Student: Which surface of the target, a bacterial GGDEF domain-containing protein, does this minibinder cover?
Target: MSTLQQIASLEAHRAVRSGRWFSLLRIAPPGWAALDSDVEELAAVVRAHLRRTDAVLRVRDREIGVVLIETVGDDVHVAVDRLREALAARLPWLEVRIGWASVGPGQRPTWQEAWRWAGQLLVAAAAVPAAA
Starting binder: MKEVLELTKEEIKEVIEEAEKQENPDKNVKIVEFDGTTFIVVPTEDSTVIIDVENGALVSKFKDGTINVFKVKIYKDGSVSGIPIKVQ

Structure prediction before any mutation:
Amino acid sequence: MSTLQQIASLEAHRAVRSGRWFSLLRIAPPGWAALDSDVEELAAVVRAHLRRTDAVLRVRDREIGVVLIETVGDDVHVAVDRLREALAARLPWLEVRIGWASVGPGQRPTWQEAWRWAGQLLVAAAAVPAAA
Amino acid sequence: MKEVLELTKEEIKEVIEEAEKQENPDKNVKIVEFDGTTFIVVPTEDSTVIIDVENGALVSKFKDGTINVFKVKIYKDGSVSGIPIKVQ
């Protein structure tokens, strides 16, 4: 069981008990544009601009996974805006896409479904160019 | 004109097959017209994603046959969020 799976599973149990929500983010540069060192720097910038209680993990070869504790809806946008500002300042050459989904206290979605959805949404974000 | 949310399982397969016929590498974003609507089709490691940008919707067909359908919101901050509508 990966570290992300352990954290997400634990937080899902907390959500059921407490009636609280959390969110899963998947962050990646376009695959054709990113070096391994860029992904390491991306992770460091993301870590530096999230709360200590939030999780930031490199997942897959060129992807960062994020667990935003007790964060849903408009609060995700506040976090994403902060990350985008930091990335523009620290890594201006690196374009990134973000897909996310939230997990609540109900039976659905499970955290596995939300993670899968965030990945599908990340693909949508990468496929729709910013210059639309 | 047919939105991605109106596609049947059979039509989803047709859109994916049309994308696969194109002379692009299978990792590239492909554009398919179907019933008057332009879809963006993206193969991934475990699924093929069909995106209807104009109508804010997305369909994913997984290798195991599962189909997820989403209403999606694309935000100014470049992030995408969605609410699943059905799983088949």

Tutor: The binder's strands lie across the target's last helix, from Arg116 to Val128, and along the strand carrying Ile98 and Trp100. One binder loop reaches the target helix bearing His77 and Arg84. All the structures and binding outcomes here are computed from models rather than measured.

Student: The first candidate combines Leu5Lys and Ser60Gly. Leu5 has no steady target contact, while Ser60 packs against and hydrogen-bonds to target Gln120. What happens?

Tutor: Predicted binding is about the same, so the starting design stays. Lys5 makes no lasting contact, and Gly60 only grazes Gln120. The serine's hydrogen bond seems dispensable.

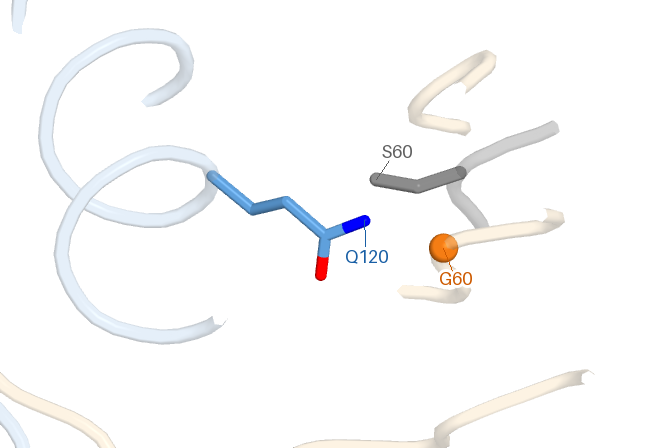
Ser60Gly beside target Gln120, with the old side chain gray, the new one orange and target residues blue. Dashes in these pictures mark polar contacts in a single prediction; the text follows the consensus of the predictions, so the two can differ.

Student: What about Val53Ser, at a loop residue that brushes target Val128?

Tutor: It scores level with the starting design and is not kept. Serine loses that faint contact, which probably contributes little.

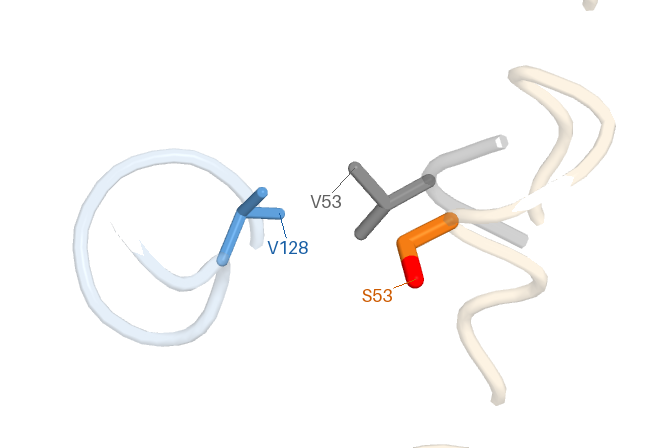
Val53Ser with target Val128.

Student: And Asp64Tyr? This loop aspartate has no regular partner on the target.

Tutor: It is computed to be unfavorable and is dropped. The model finds no reliable placement for the binder, so contacts cannot explain the loss.

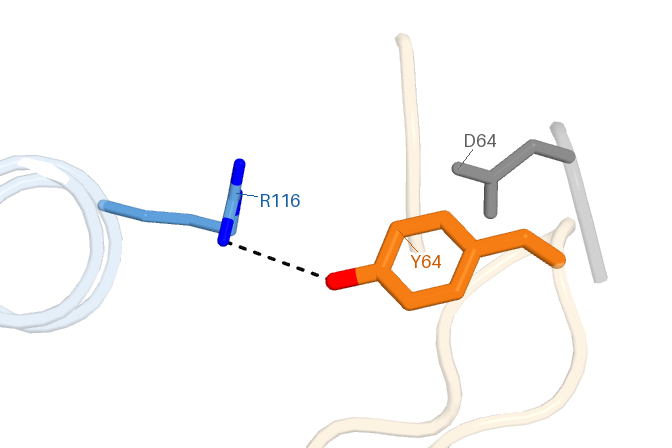
Asp64Tyr with target Arg116.

Student: Val72, on a strand, just reaches target Leu121. How does Val72Ile fare?

Tutor: It is predicted to bind better and becomes the current lead. Ile72 still touches Leu121 only lightly, so the contacts show no clear cause. Its extra carbon may fill the hydrophobic space a little more fully.

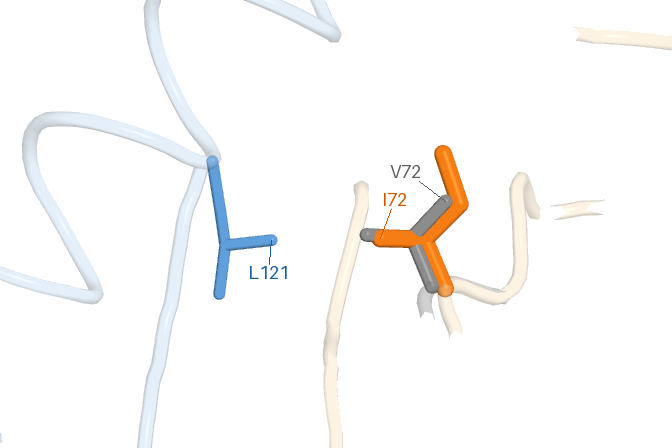
Val72Ile with target Leu121.

Student: Now Lys71Glu with Ser79Asp, both on strands. Lys71 has no steady contact, and Ser79 rests on target Ile98.

Tutor: The pair scores above the current lead and replaces it. Glu71 stays out of contact. Asp79 forms a salt bridge with target Arg84, hydrogen-bonds to the backbone of Ile98, and packs against Ile98 and Trp100. Pairing an acid with that arginine plausibly explains the gain, though neither substitution is tested alone.

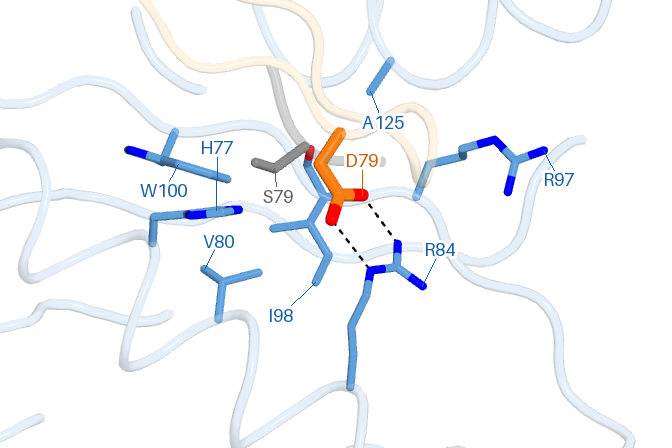
Ser79Asp with target residues including Arg84, Ile98 and Trp100.

Student: What of Ser47Glu with Phe70Trp? Both are strand positions: Ser47 has no stable contact, and Phe70 sits against target Trp117, Gln120 and Leu121.

Tutor: That is a large predicted loss, and the lead stands. Glu47 forms a salt bridge with target Arg116, while Trp70 meets Arg108, Glu113 and Trp117. The binder shifts, losing packing on target Val123 and Ala131. The bigger ring may not fit the original site, but the glutamate could also pull the binder out of place.

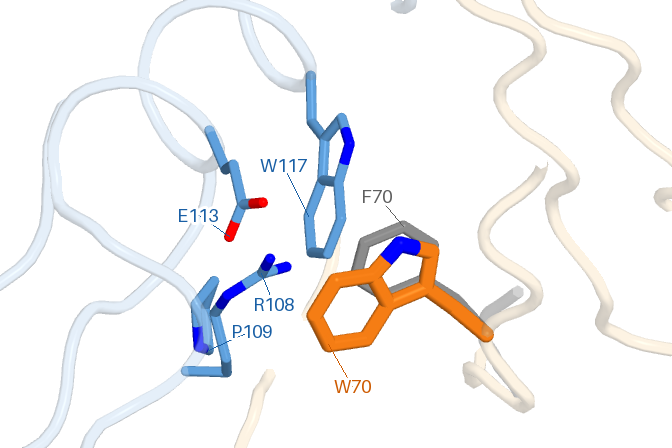
Phe70Trp with target Arg108, Glu113 and Trp117, the old binder laid onto the new pose.

Student: Pro84, on the binder's last strand, lies against target Trp117. What does Pro84Val do?

Tutor: It scores far below the current lead and is discarded. Valine still meets Trp117, and binder Val80 gains packing on target Leu121, but binder Gly82 loses its backbone hydrogen bond with target Trp100. Branching so close to the backbone may disturb the pairing between the binder and target strands.

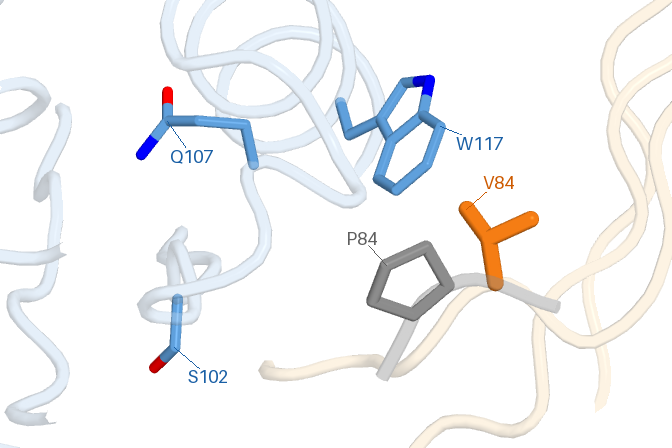
Pro84Val with target Ser102, Gln107 and Trp117.

Student: And Val80Met? Binder Val80 pairs its backbone with target Ile98 and Trp100, and its side chain meets Ala124 and Ala125.

Tutor: This candidate is predicted to bind much worse, so valine stays. Methionine keeps those contacts and adds target Leu121, but binder Ile40, Val49 and Ser60 lose their packing along the target's last helix. The longer side chain probably props the two surfaces apart.

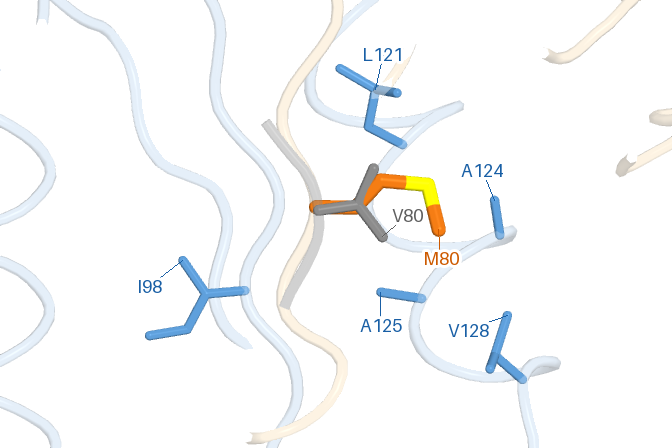
Val80Met with target Ile98, Leu121, Ala124 and Ala125.

Student: How about Ile51Trp with Ile72Phe? These strand residues sit against target Ala124 and lightly against Leu121, respectively.

Tutor: They are computed to be strongly unfavorable and are left behind. No trustworthy pose emerges. Aromatic rings may overcrowd the space against the helix, though neither substitution can be singled out.

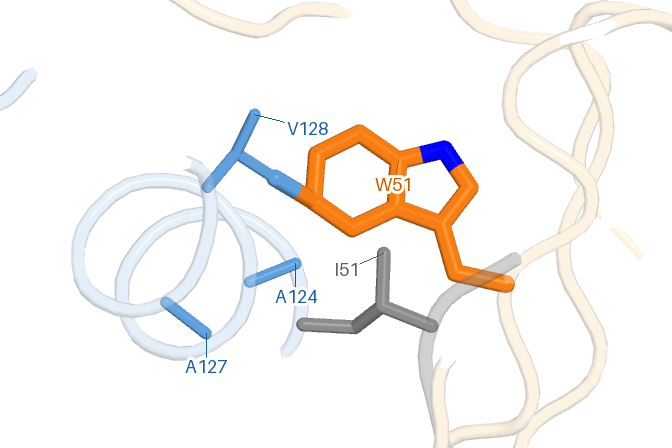
Ile51Trp with target Ala124, Ala127 and Val128.

Student: Take Phe70Leu with Asp79Tyr. Phe70 covers target Trp117, Gln120 and Leu121, while Asp79 engages Arg84, Ile98 and Trp100.

Tutor: The predicted loss is large, and neither is kept. Leu70 retains Trp117 and Leu121 but not Gln120. Tyr79 packs on target His77 and hydrogen-bonds to Trp100, giving up the salt bridge. Binder Tyr75 loses packing, and binder Val80 loses its backbone bond with target Ile98. New contacts with target Arg116 and Gln120 appear elsewhere, but seemingly cannot offset the disturbed strand pairing. Either substitution could be responsible.

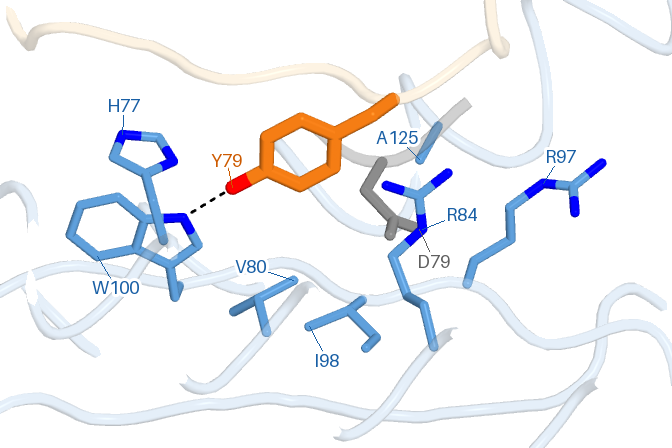
Asp79Tyr with target residues including His77, Arg84, Ile98 and Trp100.

Student: What about Pro84Leu, again replacing the proline against target Trp117?

Tutor: It is a predicted gain and becomes the current lead. Leucine keeps the Trp117 contact, and its backbone hydrogen-bonds to target Gln107. Binder Ile72 and Val80 now pack on target Leu121, and binder Lys73 forms a salt bridge with target Asp74, although Ser60 loses its hydrogen bond. Valine also frees the backbone NH that proline lacks, so shape probably matters: leucine branches farther out and may reach Trp117 without straining the strand pairing.

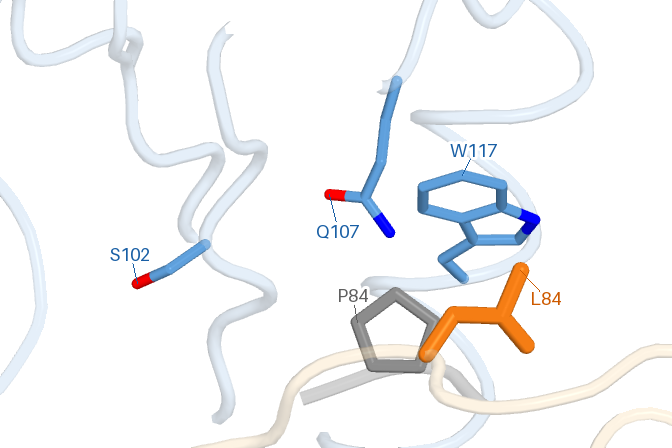
Pro84Leu with target Ser102, Gln107 and Trp117.

Student: And Thr8Ser with Lys13Glu, in a loop and a helix? Neither original residue steadily touches the target.

Tutor: Predicted binding hardly moves, and the lead is unchanged. The new residues make no steady contact either, which likely explains why even a charge reversal passes unnoticed.

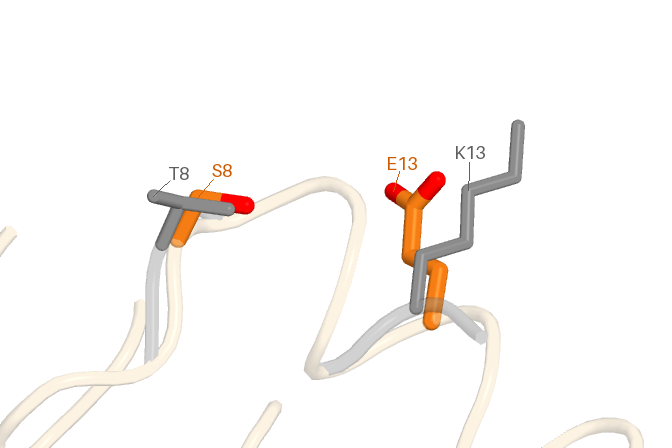
Thr8Ser and Lys13Glu, with no target residue near enough to draw.

Student: Consider Ile40Leu with Leu58Gln, both on strands. Ile40 meets target Val128 and Ala131, and Leu58 lies against Gln120.

Tutor: Together they score well below the current lead and are dropped. Leu40 keeps the same partners, while Gln58 trades packing for a hydrogen bond to the Gln120 backbone. Other polar contacts form with target Gln120 and Arg60, but binder Ile72, Lys73 and Asp79 lose contacts with target Leu121, Asp74 and Trp100. Burying a polar group may be costly here, though the change of shape at position 40 could contribute.

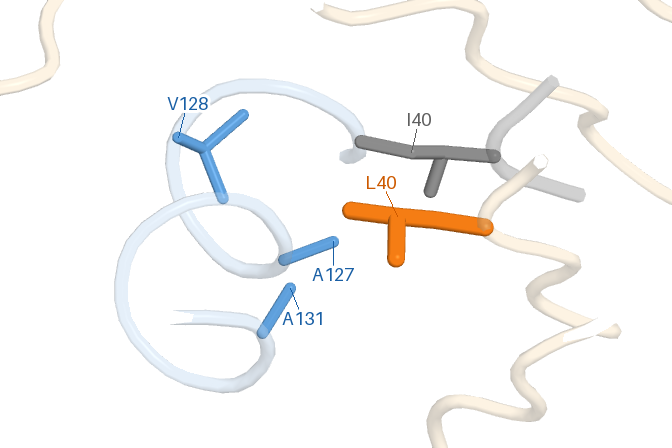
Ile40Leu with target Ala127, Val128 and Ala131.

Student: What does Thr48Tyr do, at a strand position without a steady target contact?

Tutor: It is computed to be roughly neutral and is not adopted. The tyrosine finds no partner. Binder Asp46 gains a salt bridge with target Arg116 and Ser60 regains its hydrogen bond to Gln120, without apparent benefit.

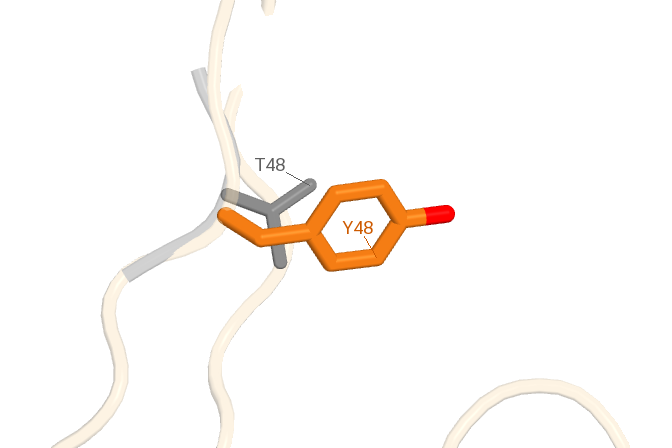
Thr48Tyr, with no target residue near enough to draw.

Student: And Val29Phe with Gly82Ile? Val29, in a loop, touches target Ala127, while Gly82 pairs its backbone with target Trp100 and Ser102.

Tutor: This candidate is predicted to bind far worse, so the lead holds. The model cannot place it reliably. There may be no room for a side chain where the glycine meets the target strand, but the bulky phenylalanine could also be at fault.

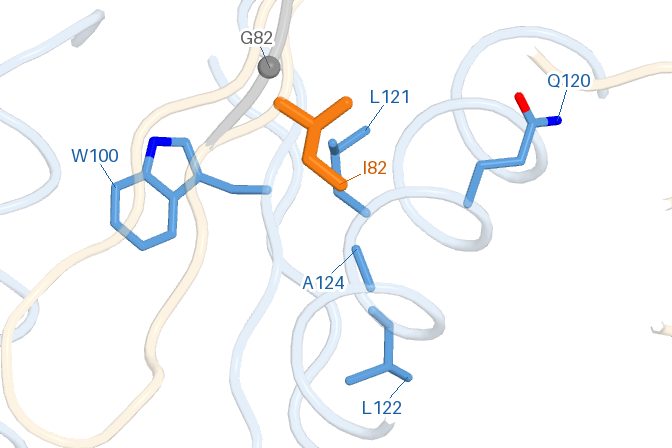
Gly82Ile with target Trp100, Gln120, Leu121 and Ala124, the variant laid onto the earlier design's pose.

Student: What about Asp77Ser? This loop aspartate packs against target Arg84 and lies near the like charge of target Asp81.

Tutor: It brings a large predicted loss and is not kept. Serine scarcely reaches Arg84, and the binder shifts, gaining contacts with target Arg116 and Val128 but losing packing on Gln120 and Ala131. Holding the loop beside Arg84 may matter more than relieving the repulsion.

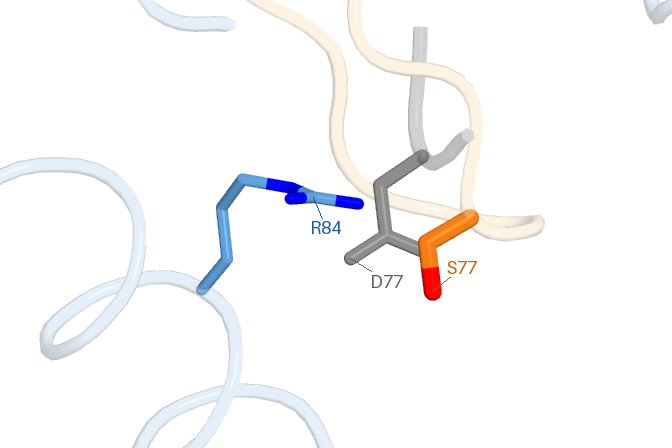
Asp77Ser with target Arg84, the old binder laid onto the new pose.

Student: Which design is best overall?

Tutor: The one carrying Lys71Glu, Val72Ile, Ser79Asp and Pro84Leu. It is predicted to bind far better than the start, with a confidently modeled interface.
Final binder: MKEVLELTKEEIKEVIEEAEKQENPDKNVKIVEFDGTTFIVVPTEDSTVIIDVENGALVSKFKDGTINVFEIKIYKDGDVSGILIKVQ

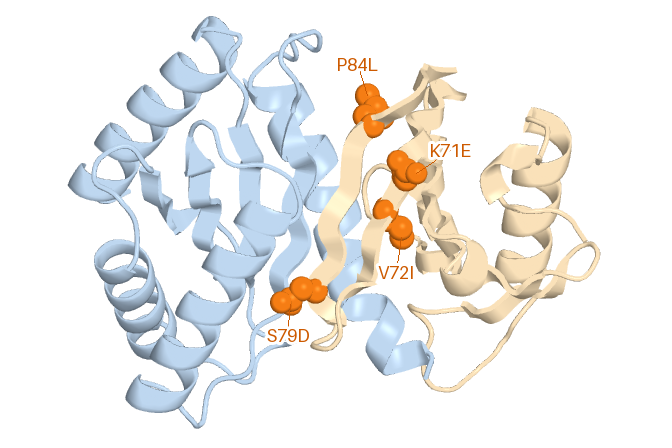
The final complex, with the target pale blue, the binder pale orange and side chains that differ from the start as orange spheres.

Student: So what does this target want from a binder?

Tutor: The predictions favor a strand that pairs with target Ile98, Trp100 and Ser102, with a compact valine at binder position 80 and probably glycine at 82. Beside it, they favor aspartates at binder positions 77 and 79 facing target Arg84, and leucine rather than proline or valine at 84 against target Trp117.

Along the target's last helix, they favor closely fitted hydrophobic side chains: binder Phe70 and Ile72 at target Leu121, Leu58 at Gln120, Ile51 at Ala124, and Ile40 at Val128 and Ala131. Apart from Ile72, the support for these comes from contacts and paired substitutions, so it is less certain.

The predictions argue against much bulkier residues in this tight interface, tyrosine at binder position 64, and trading packing or strand pairing for scattered polar contacts. Binder positions 5, 8, 13, 48, 53 and 60 appear to tolerate the substitutions tried, with no predicted benefit.